Target, a histidine kinase from Halobacteroides halobius (possibly a single domain): MVQLGKKKEIFDYIMSVTKDLKQINLKQLQTSDSILDSILIPKKIEAKQLGIELIYQIDPGIEEIKLSLNKIFRIVSNLVDNAVDAIEVNNEGTEQIRVEGIKEDERYILSIYNTGSYIEPKLLDDLFKAGVSSKGRERGYGLYIVNSLVEQGHGEIEVKSDKDYGTEFKCYFSLK

Starting design, a 70-residue minibinder: DDDEDDILVFIVFRIYGELKYEGFHSEEAEKLYRRATRALYDGDIDEALRIAAELAPVLRAMIEELRRQQ

Folding the sequences together gives this model.
């Protein structure tokens, strides 16, 4: 547990830094006013430095998913990192990542799509297993963690991969 | 803890992202960012917040340098 007094000091300091930043006219990068902007803006900038265009569109209602926001952020962050890693291995020219949050009827869908990668159908069943090769990488806790978090939210995860189109991961969450 | 701690960490990440967009680079900030990111994704929210608290003054220094260039 963080000490209460220290936590308030940290909060106050962080908010004061935010205030300082607001006093400077910075170019805004936001493509939507989303709760996920705090993850996706840093990822968009990192991707741009690698020659990857990250675009996103997030419908309202993500907070209705029956997972804590931290777990939702971890799902999205890990899937974006996976997409970046996939493109770096296969990268020729300009590639794209698209992140979508889609509210349909009584469910919410998180979709992360990337160009420039292909996963053979026979490998799809193994994607979410904890691998012996995941040791020590800054990015690589990846798909095993995503699968575990989606299961905690009683959701389902689907992957589609096509040689010409790329790879898409979809997480489906019931809102009932 | 609760969603508020997570959000504080992510606010710090957004500040860093906006500064990088303006062209500012800091090896110290990048190192702390990567450590905080790992702690957060490992589920250690207290550690992530502690590291974010170390990152915040580095970000303030970057903001002050940007301010001097205006």
């Amino acid at each position: 547990m963080v000490q209460l007094g220290k936590k308030k000091e940290i909060f106050d300091y962080i908010m004061s830094v935010t205030k300082d930043l607001k006093q400077i006219n910075l170019k805004q990068l936001q493509t939507s006013d989303s709760i996920l902007d705090s993850i996706l803006i840093p990822k968009k900038i990192e991707a741009k430095q690698l020659g990857i265009e990250l675009i996103y569109q997030i419908d309202p209602g993500i907070e209705e998913i029956k997972l804590s926001l931290n777990k939702i952020f971890r799902i999205v962050s890990n899937l974006v990192d996976n997409a970046v890693d996939a493109i770096e291995v296969n990268n020729e020219g300009t590639e794209q990542i698209r992140v979508e949050g889609i509210k349909e009827d009584e469910r919410y869908i998180l979709s992360i799509y990337n160009t420039g990668s292909y996963i053979e159908p026979k490998l799809l069943d193994d994607l979410f297993k904890a691998g012996v090769s995941s040791k020590g990488r800054e990015r690589g806790y990846g798909l095993y963690i995503v699968n575990s978090l989606v299961e905690q939210g009683h959701g389902e995860i689907e992957v589609k991969s096509d040689k010409d189109y790329g790879t898409e991961f979809k997480c489906y969450f019931s809102l009932k | 803890d609760d969603d508020e701690d997570d959000i504080l960490v992510f606010i710090v990440f957004r500040i860093y992202g906006e500064l990088k967009y303006e062209g500012f680079h800091s090896e110290e900030a990048e190192k702390l960012y990567r450590r905080a990111t790992r702690a957060l994704y490992d589920g250690d929210i207290d550690e992530a917040l502690r590291i974010a608290a170390e990152l915040a003054p580095v970000l303030r220094a970057m903001i002050e340098e940007l301010r001097r260039q205006q």

The site is mostly helical. On the target, one stretch runs from K7 past I14 and L21 into a loop around L26, another from S38 to E46, and a third from L69 to S77. The binder meets them with three helices. Every structure here is modeled, so every effect on binding is a prediction.

Mutations always belong to the binder, and the residues it touches belong to the target. Each step modifies the running best, initially the starting design.

## Step 1: E4S/L8V

Problem: E4 has no steady partner, while L8 rests on target F11 and I14. With E4S/L8V, would the predicted complex be more or less stable?

Solution: Less stable, so the starting design stays. No reliable placement emerges. Valine may be too short to reach that hydrophobic pair.

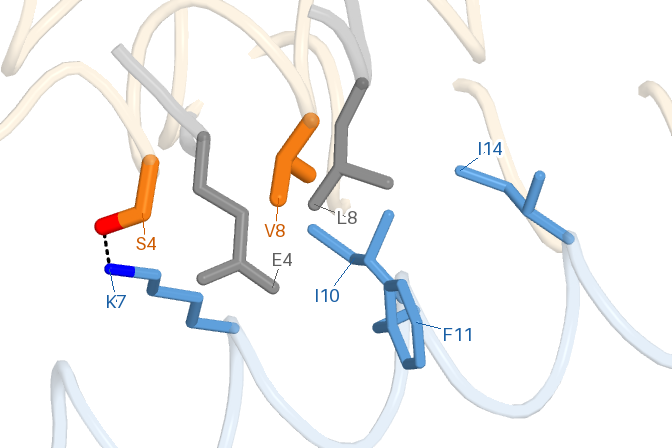
L8V and E4S near target K7, I10, F11 and I14, with old side chains gray, new ones orange and target residues blue. Each close-up shows one of several predicted models, with close polar atoms joined by dashes; the text goes by what most predictions agree on, which may be fewer bonds.

## Step 2: I11D/E22L

Problem: I11 lies against target I14. E22 touches target L26 and hydrogen-bonds to the K27 backbone. Does I11D/E22L weaken predicted binding?

Solution: Yes, greatly, and we discard it. The binder's position becomes uncertain. Burying aspartate against a hydrocarbon side chain is the likely cost.

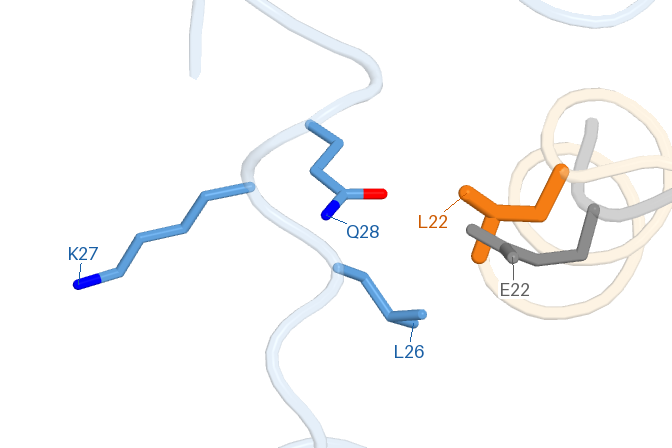
E22L beside target L26, K27 and Q28.

## Step 3: R14I/I45L

Problem: R14 leans on target S38 and I41, and binder I45 grazes target N70. Would R14I/I45L tighten or loosen the modeled grip?

Solution: Loosen it sharply, so neither stays. No dependable arrangement appears. Arginine's long reach and charged tip may matter here.

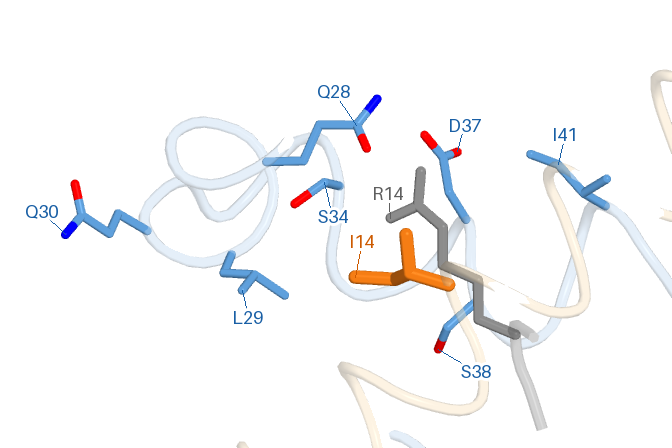
R14I near target D37, S38 and I41.

## Step 4: I15V/A56G

Problem: I15 nestles among target V17, T18 and L21, and A56 meets target Y13. What does I15V/A56G do to predicted affinity?

Solution: Lowers it steeply, and we keep neither. The binding geometry is unresolved. Both mutations remove packing carbon, and glycine may also destabilize the third helix.

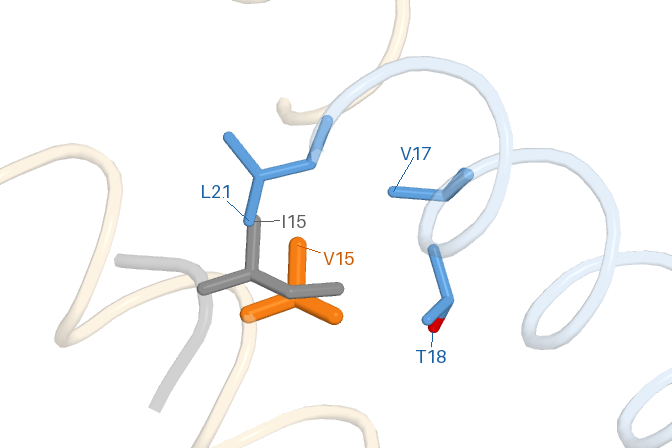
I15V facing target V17, T18 and L21.

## Step 5: F10L/Y41M

Problem: F10 contacts target S38, I39 and F73. Y41 touches target S77, and its backbone hydrogen-bonds to R74. With F10L/Y41M, would the modeled complex be more or less stable?

Solution: More stable, and this becomes the running best. L10 keeps S38 and F73, adding a backbone hydrogen bond to S38. M41 keeps its predecessor's partners and adds F73 and N78. Flexible aliphatic chains may fit around F73 better than rings, though the two mutations cannot be credited separately.

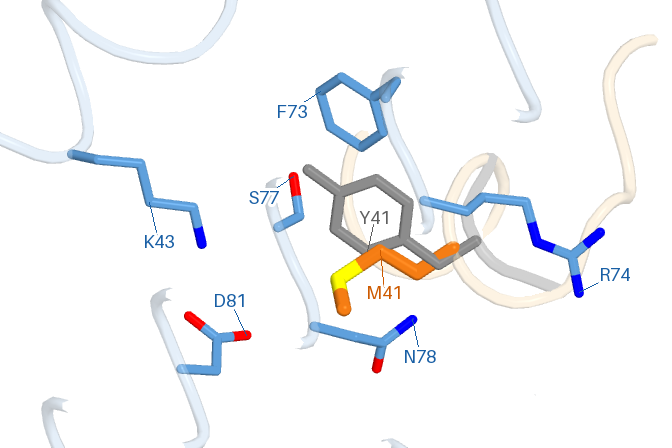
Y41M among target F73, R74, S77 and N78.

## Step 6: D42L/D46F

Problem: D42 only brushes target R74, and D46 has no lasting partner. Does D42L/D46F weaken computed binding?

Solution: Yes, severely, so both aspartates stay. The binder finds no convincing position, which such sparse contacts do not explain.

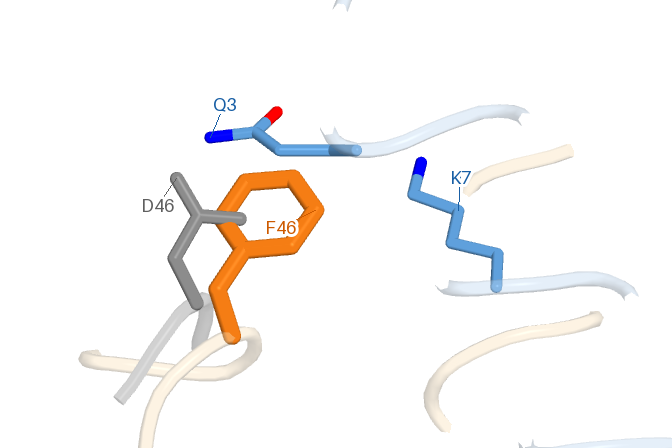
D46F with target Q3 and K7.

## Step 7: R14Q/R67P

Problem: R14 now lies along target D37 and S38, and R67 forms a salt bridge with target D20. Would R14Q/R67P tighten or loosen the predicted grip?

Solution: Loosen it greatly, and we drop it. The binder shifts, Q14 retains only S38, and P67 has no steady partner. Both arginines leave acidic neighbors behind, and proline probably disturbs the helix end.

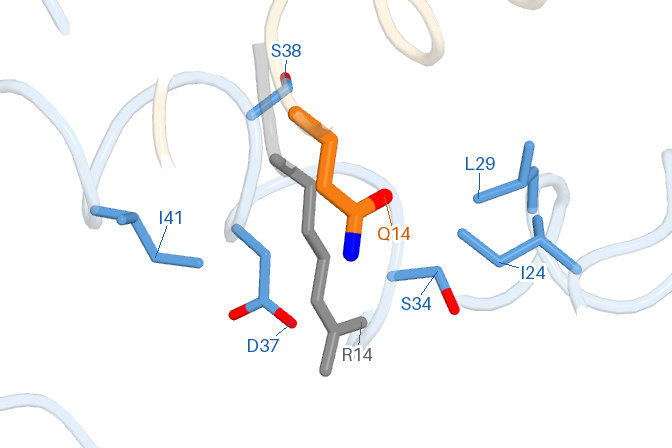
R14Q near target D37, S38 and I41.

## Step 8: L10Y/I15F

Problem: L10 sits against target S38 and F73, hydrogen-bonding to S38 through its backbone. I15 touches target V17 and L21. What does L10Y/I15F do to modeled affinity?

Solution: Lowers it sharply, so neither is kept. No trustworthy complex emerges. Two rings probably crowd spaces that suit smaller chains.

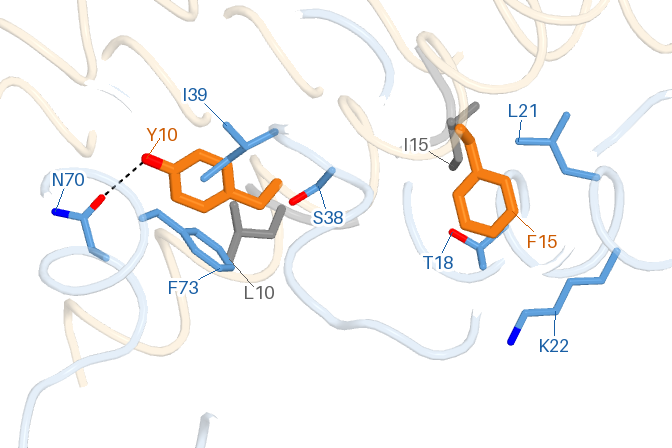
L10Y and I15F with target T18, L21, S38 and F73.

## Step 9: D5Y/E18K

Problem: D5 makes a salt bridge with target K7, and E18 touches target L29. With D5Y/E18K, would the computed complex be more or less stable?

Solution: Less stable, and the running best stands. Y5 rests on K7 and F11, while K18 skims S32, D37 and I41. The binder moves, and L11's future neighbor aside, the packing rearranges, with I11 leaving target I14. The new contacts apparently cannot repay that loss and the broken salt bridge.

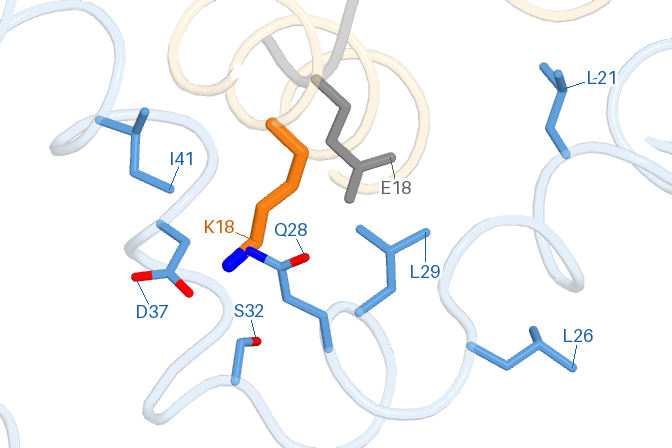
E18K near target L29, S32, D37 and I41.

## Step 10: D42Y/P57V

Problem: D42 grazes target R74, and P57 sits against target Y13. Does D42Y/P57V weaken predicted binding?

Solution: Yes, greatly, and we discard it. The placement is unreliable. As in step 6, a large loss accompanies replacing D42, which might support the binder's own fold.

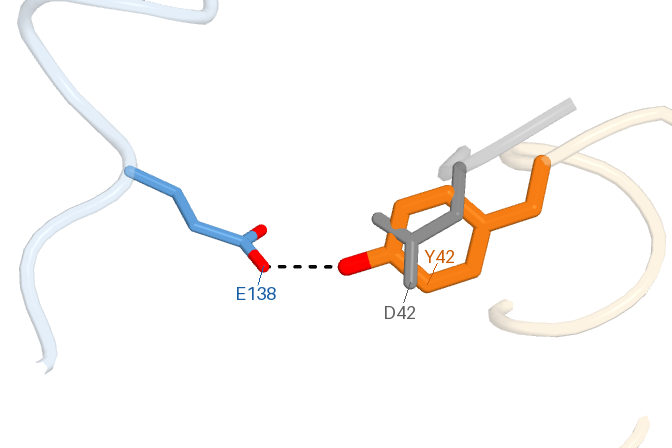
D42Y with target E138.

## Step 11: I11L/E22A

Problem: I11 contacts target I14, while E22 now only skims target N25 and Q28. Would I11L/E22A tighten or loosen the modeled grip?

Solution: Tighten it greatly, giving a new running best. L11 keeps I14, and A22 settles on L26. Binder F13, E18 and Y21 gain target S38, L21 and K27, respectively. Both new residues favor helices, and alanine may let the target loop approach. Step 2's loss now looks more attributable to aspartate, though neither pair isolates a cause.

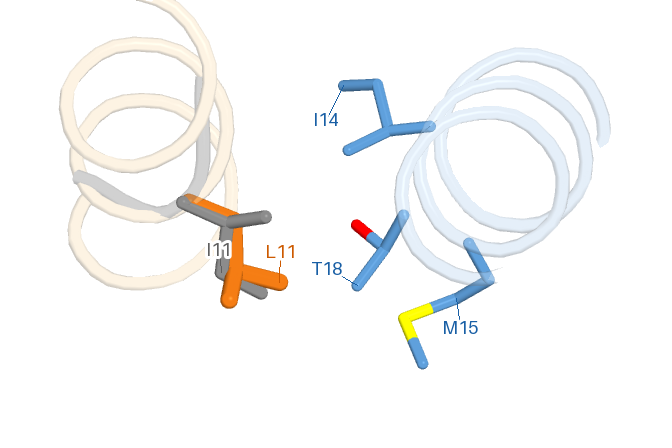
I11L beside target I14, M15 and T18.

## Step 12: Y21L/P57K

Problem: Y21 spans target K27, L29 and I45, and P57 touches target Y13. What does Y21L/P57K do to computed affinity?

Solution: Lowers it, so we keep neither. K57 retains Y13, but L21 of the binder reaches only target I41 and I45. Leucine seems too short to bridge to the loop.

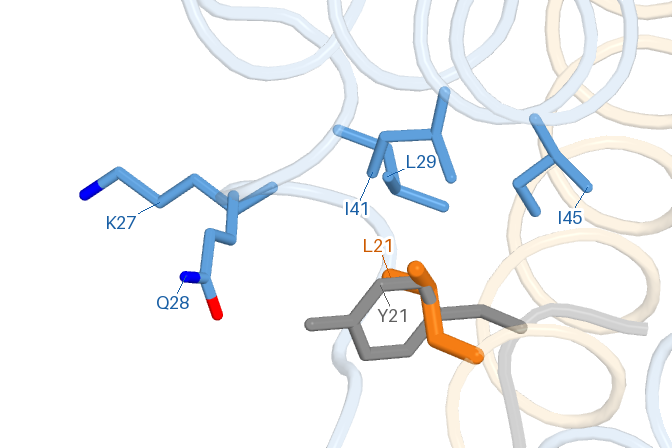
Y21L among target K27, L29, I41 and I45.

## Step 13: F13H/R14Q

Problem: F13 contacts target S38 and F73. R14 lies along target D37, S38 and I41, forming a salt bridge with D37. With F13H/R14Q, would the predicted complex be more or less stable?

Solution: Far less stable, and both are dropped. No credible placement remains. Histidine is probably too polar beside F73, and glutamine cannot make a salt bridge.

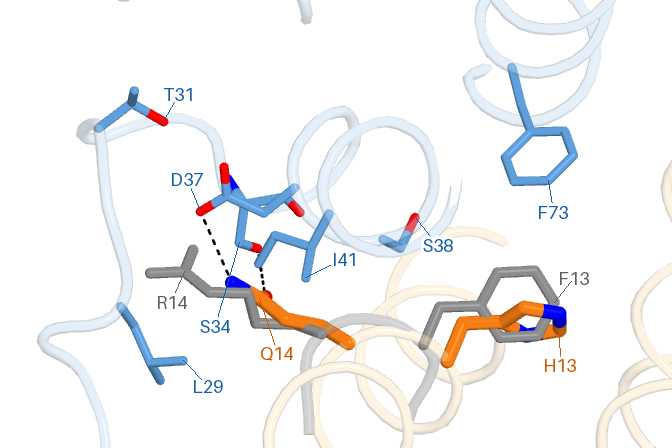
R14Q and F13H near target D37, S38, I41 and F73.

## Step 14: I45V/P57R

Problem: Binder I45 touches target N70, and P57 touches target Y13. Does I45V/P57R weaken modeled binding?

Solution: Yes, so the running best holds. Both contacts survive, and R57 adds a salt bridge to target E9, but binder R60 loses its hydrogen bond to the S16 backbone. Proline may help position this helix.

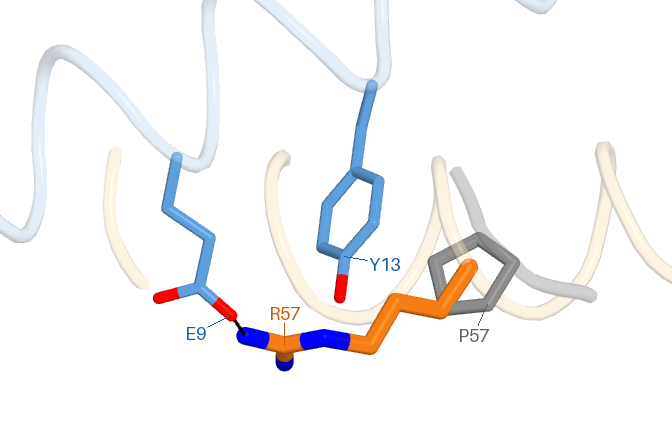
P57R beside target E9 and Y13.

## Step 15: A53S/I63E

Problem: A53 meets target I10, and I63 covers target D20, L21 and I24. Would A53S/I63E tighten or loosen the computed grip?

Solution: Loosen it sharply, and we discard it. S53 touches K6 and I10. E63 moves onto V17, with its negative charge near D20. Repulsion and lost hydrophobic packing are the likely costs.

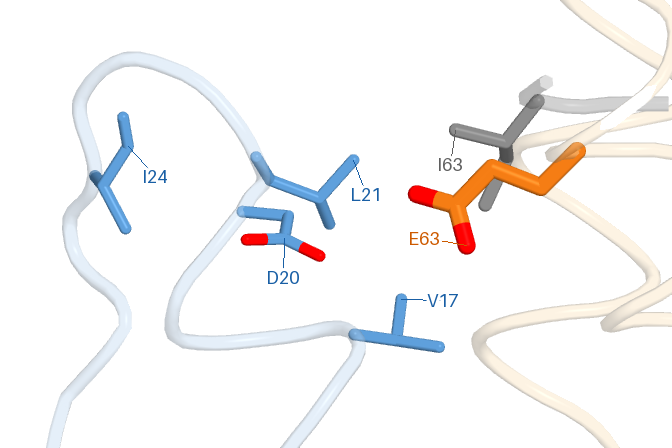
I63E near target V17, D20, L21 and I24.

## Step 16: P57Q/I63Y

Problem: P57 rests on target Y13, and I63 on target D20, L21 and I24. What does P57Q/I63Y do to predicted affinity?

Solution: Lowers it, so neither stays. Q57 hydrogen-bonds to E9, and Y63 to D20 while touching V17. Those bonds apparently cannot replace the packing against Y13, L21 and I24.

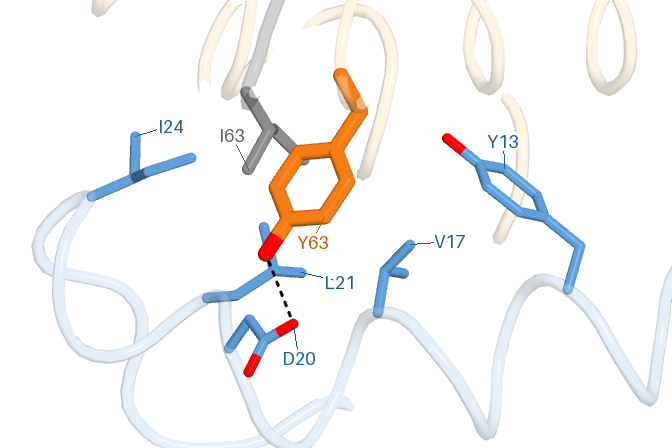
I63Y among target V17, D20, L21 and I24.

## Step 17: G17H/A53M

Problem: G17 lightly touches target I41, P42 and I45, and A53 meets target I10. With G17H/A53M, would the modeled complex be more or less stable?

Solution: Far less stable, and we drop it. H17 touches P42 and hydrogen-bonds to the S38 backbone, and M53 keeps I10. However, binder F13 and R14 lose S38, suggesting that added bulk wedges the helices apart.

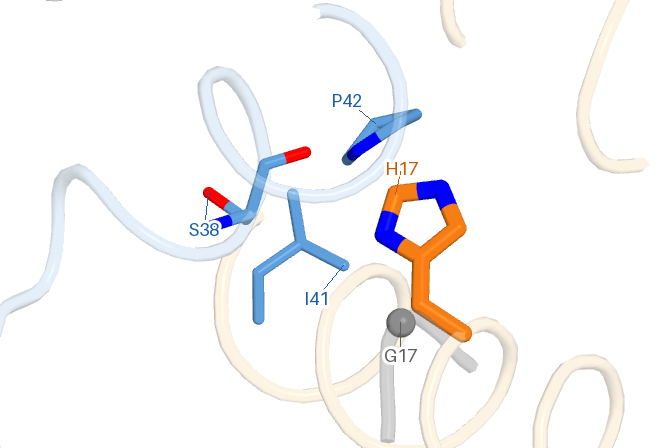
G17H against target S38, I41 and P42.

## Step 18: D3E/I15Y

Problem: D3 touches target L69, and I15 contacts target V17, T18 and L21. Does D3E/I15Y weaken computed binding?

Solution: Yes, and neither is kept. E3 retains L69, but Y15 loses V17, and binder L10 and R60 each lose a hydrogen bond. With valine and phenylalanine also in losing pairs, isoleucine's shape seems the best fit tried.

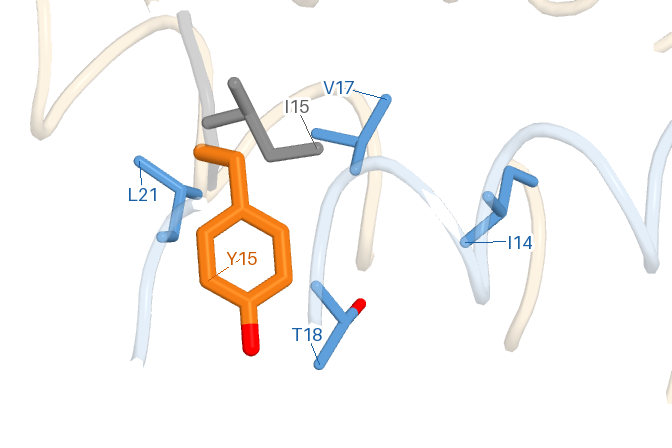
I15Y beside target I14, V17, T18 and L21.

## What this target wants

The overall best comes from step 11. It carries F10L/I11L/E22A/Y41M and is predicted to bind far better than the start, with a confidently modeled interface.

Final design: DDDEDDILVLLVFRIYGELKYAGFHSEEAEKLYRRATRALMDGDIDEALRIAAELAPVLRAMIEELRRQQ

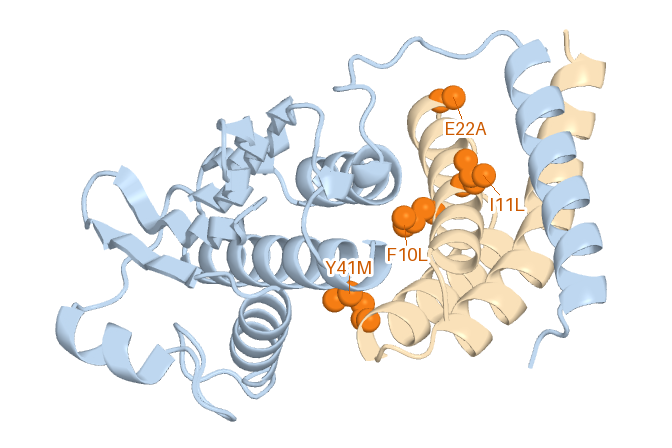
The whole final complex, with the target pale blue, the binder pale orange and side chains that differ from the start as orange spheres.

Because mutations come in pairs, lessons about single positions remain inferences. The predictions favor a first helix with aliphatic L8, L11 and I15 along the target's stretch from F11 to L21. They favor L10, F13 and flexible M41 around target F73, Y21 reaching the target loop, and small residues at 17, 22 and 53. On the third helix, they favor A56 and P57 against target Y13, and I63 against L21 and I24.

Around this packing, the favored design pairs binder D5, R14 and R60 with target K7, D37 and D20, and keeps D42 despite its slight contact. The predictions argue against acids at 11 or 63, rings at 15, bulk at 17, and trading hydrophobic fit for an extra hydrogen bond or salt bridge.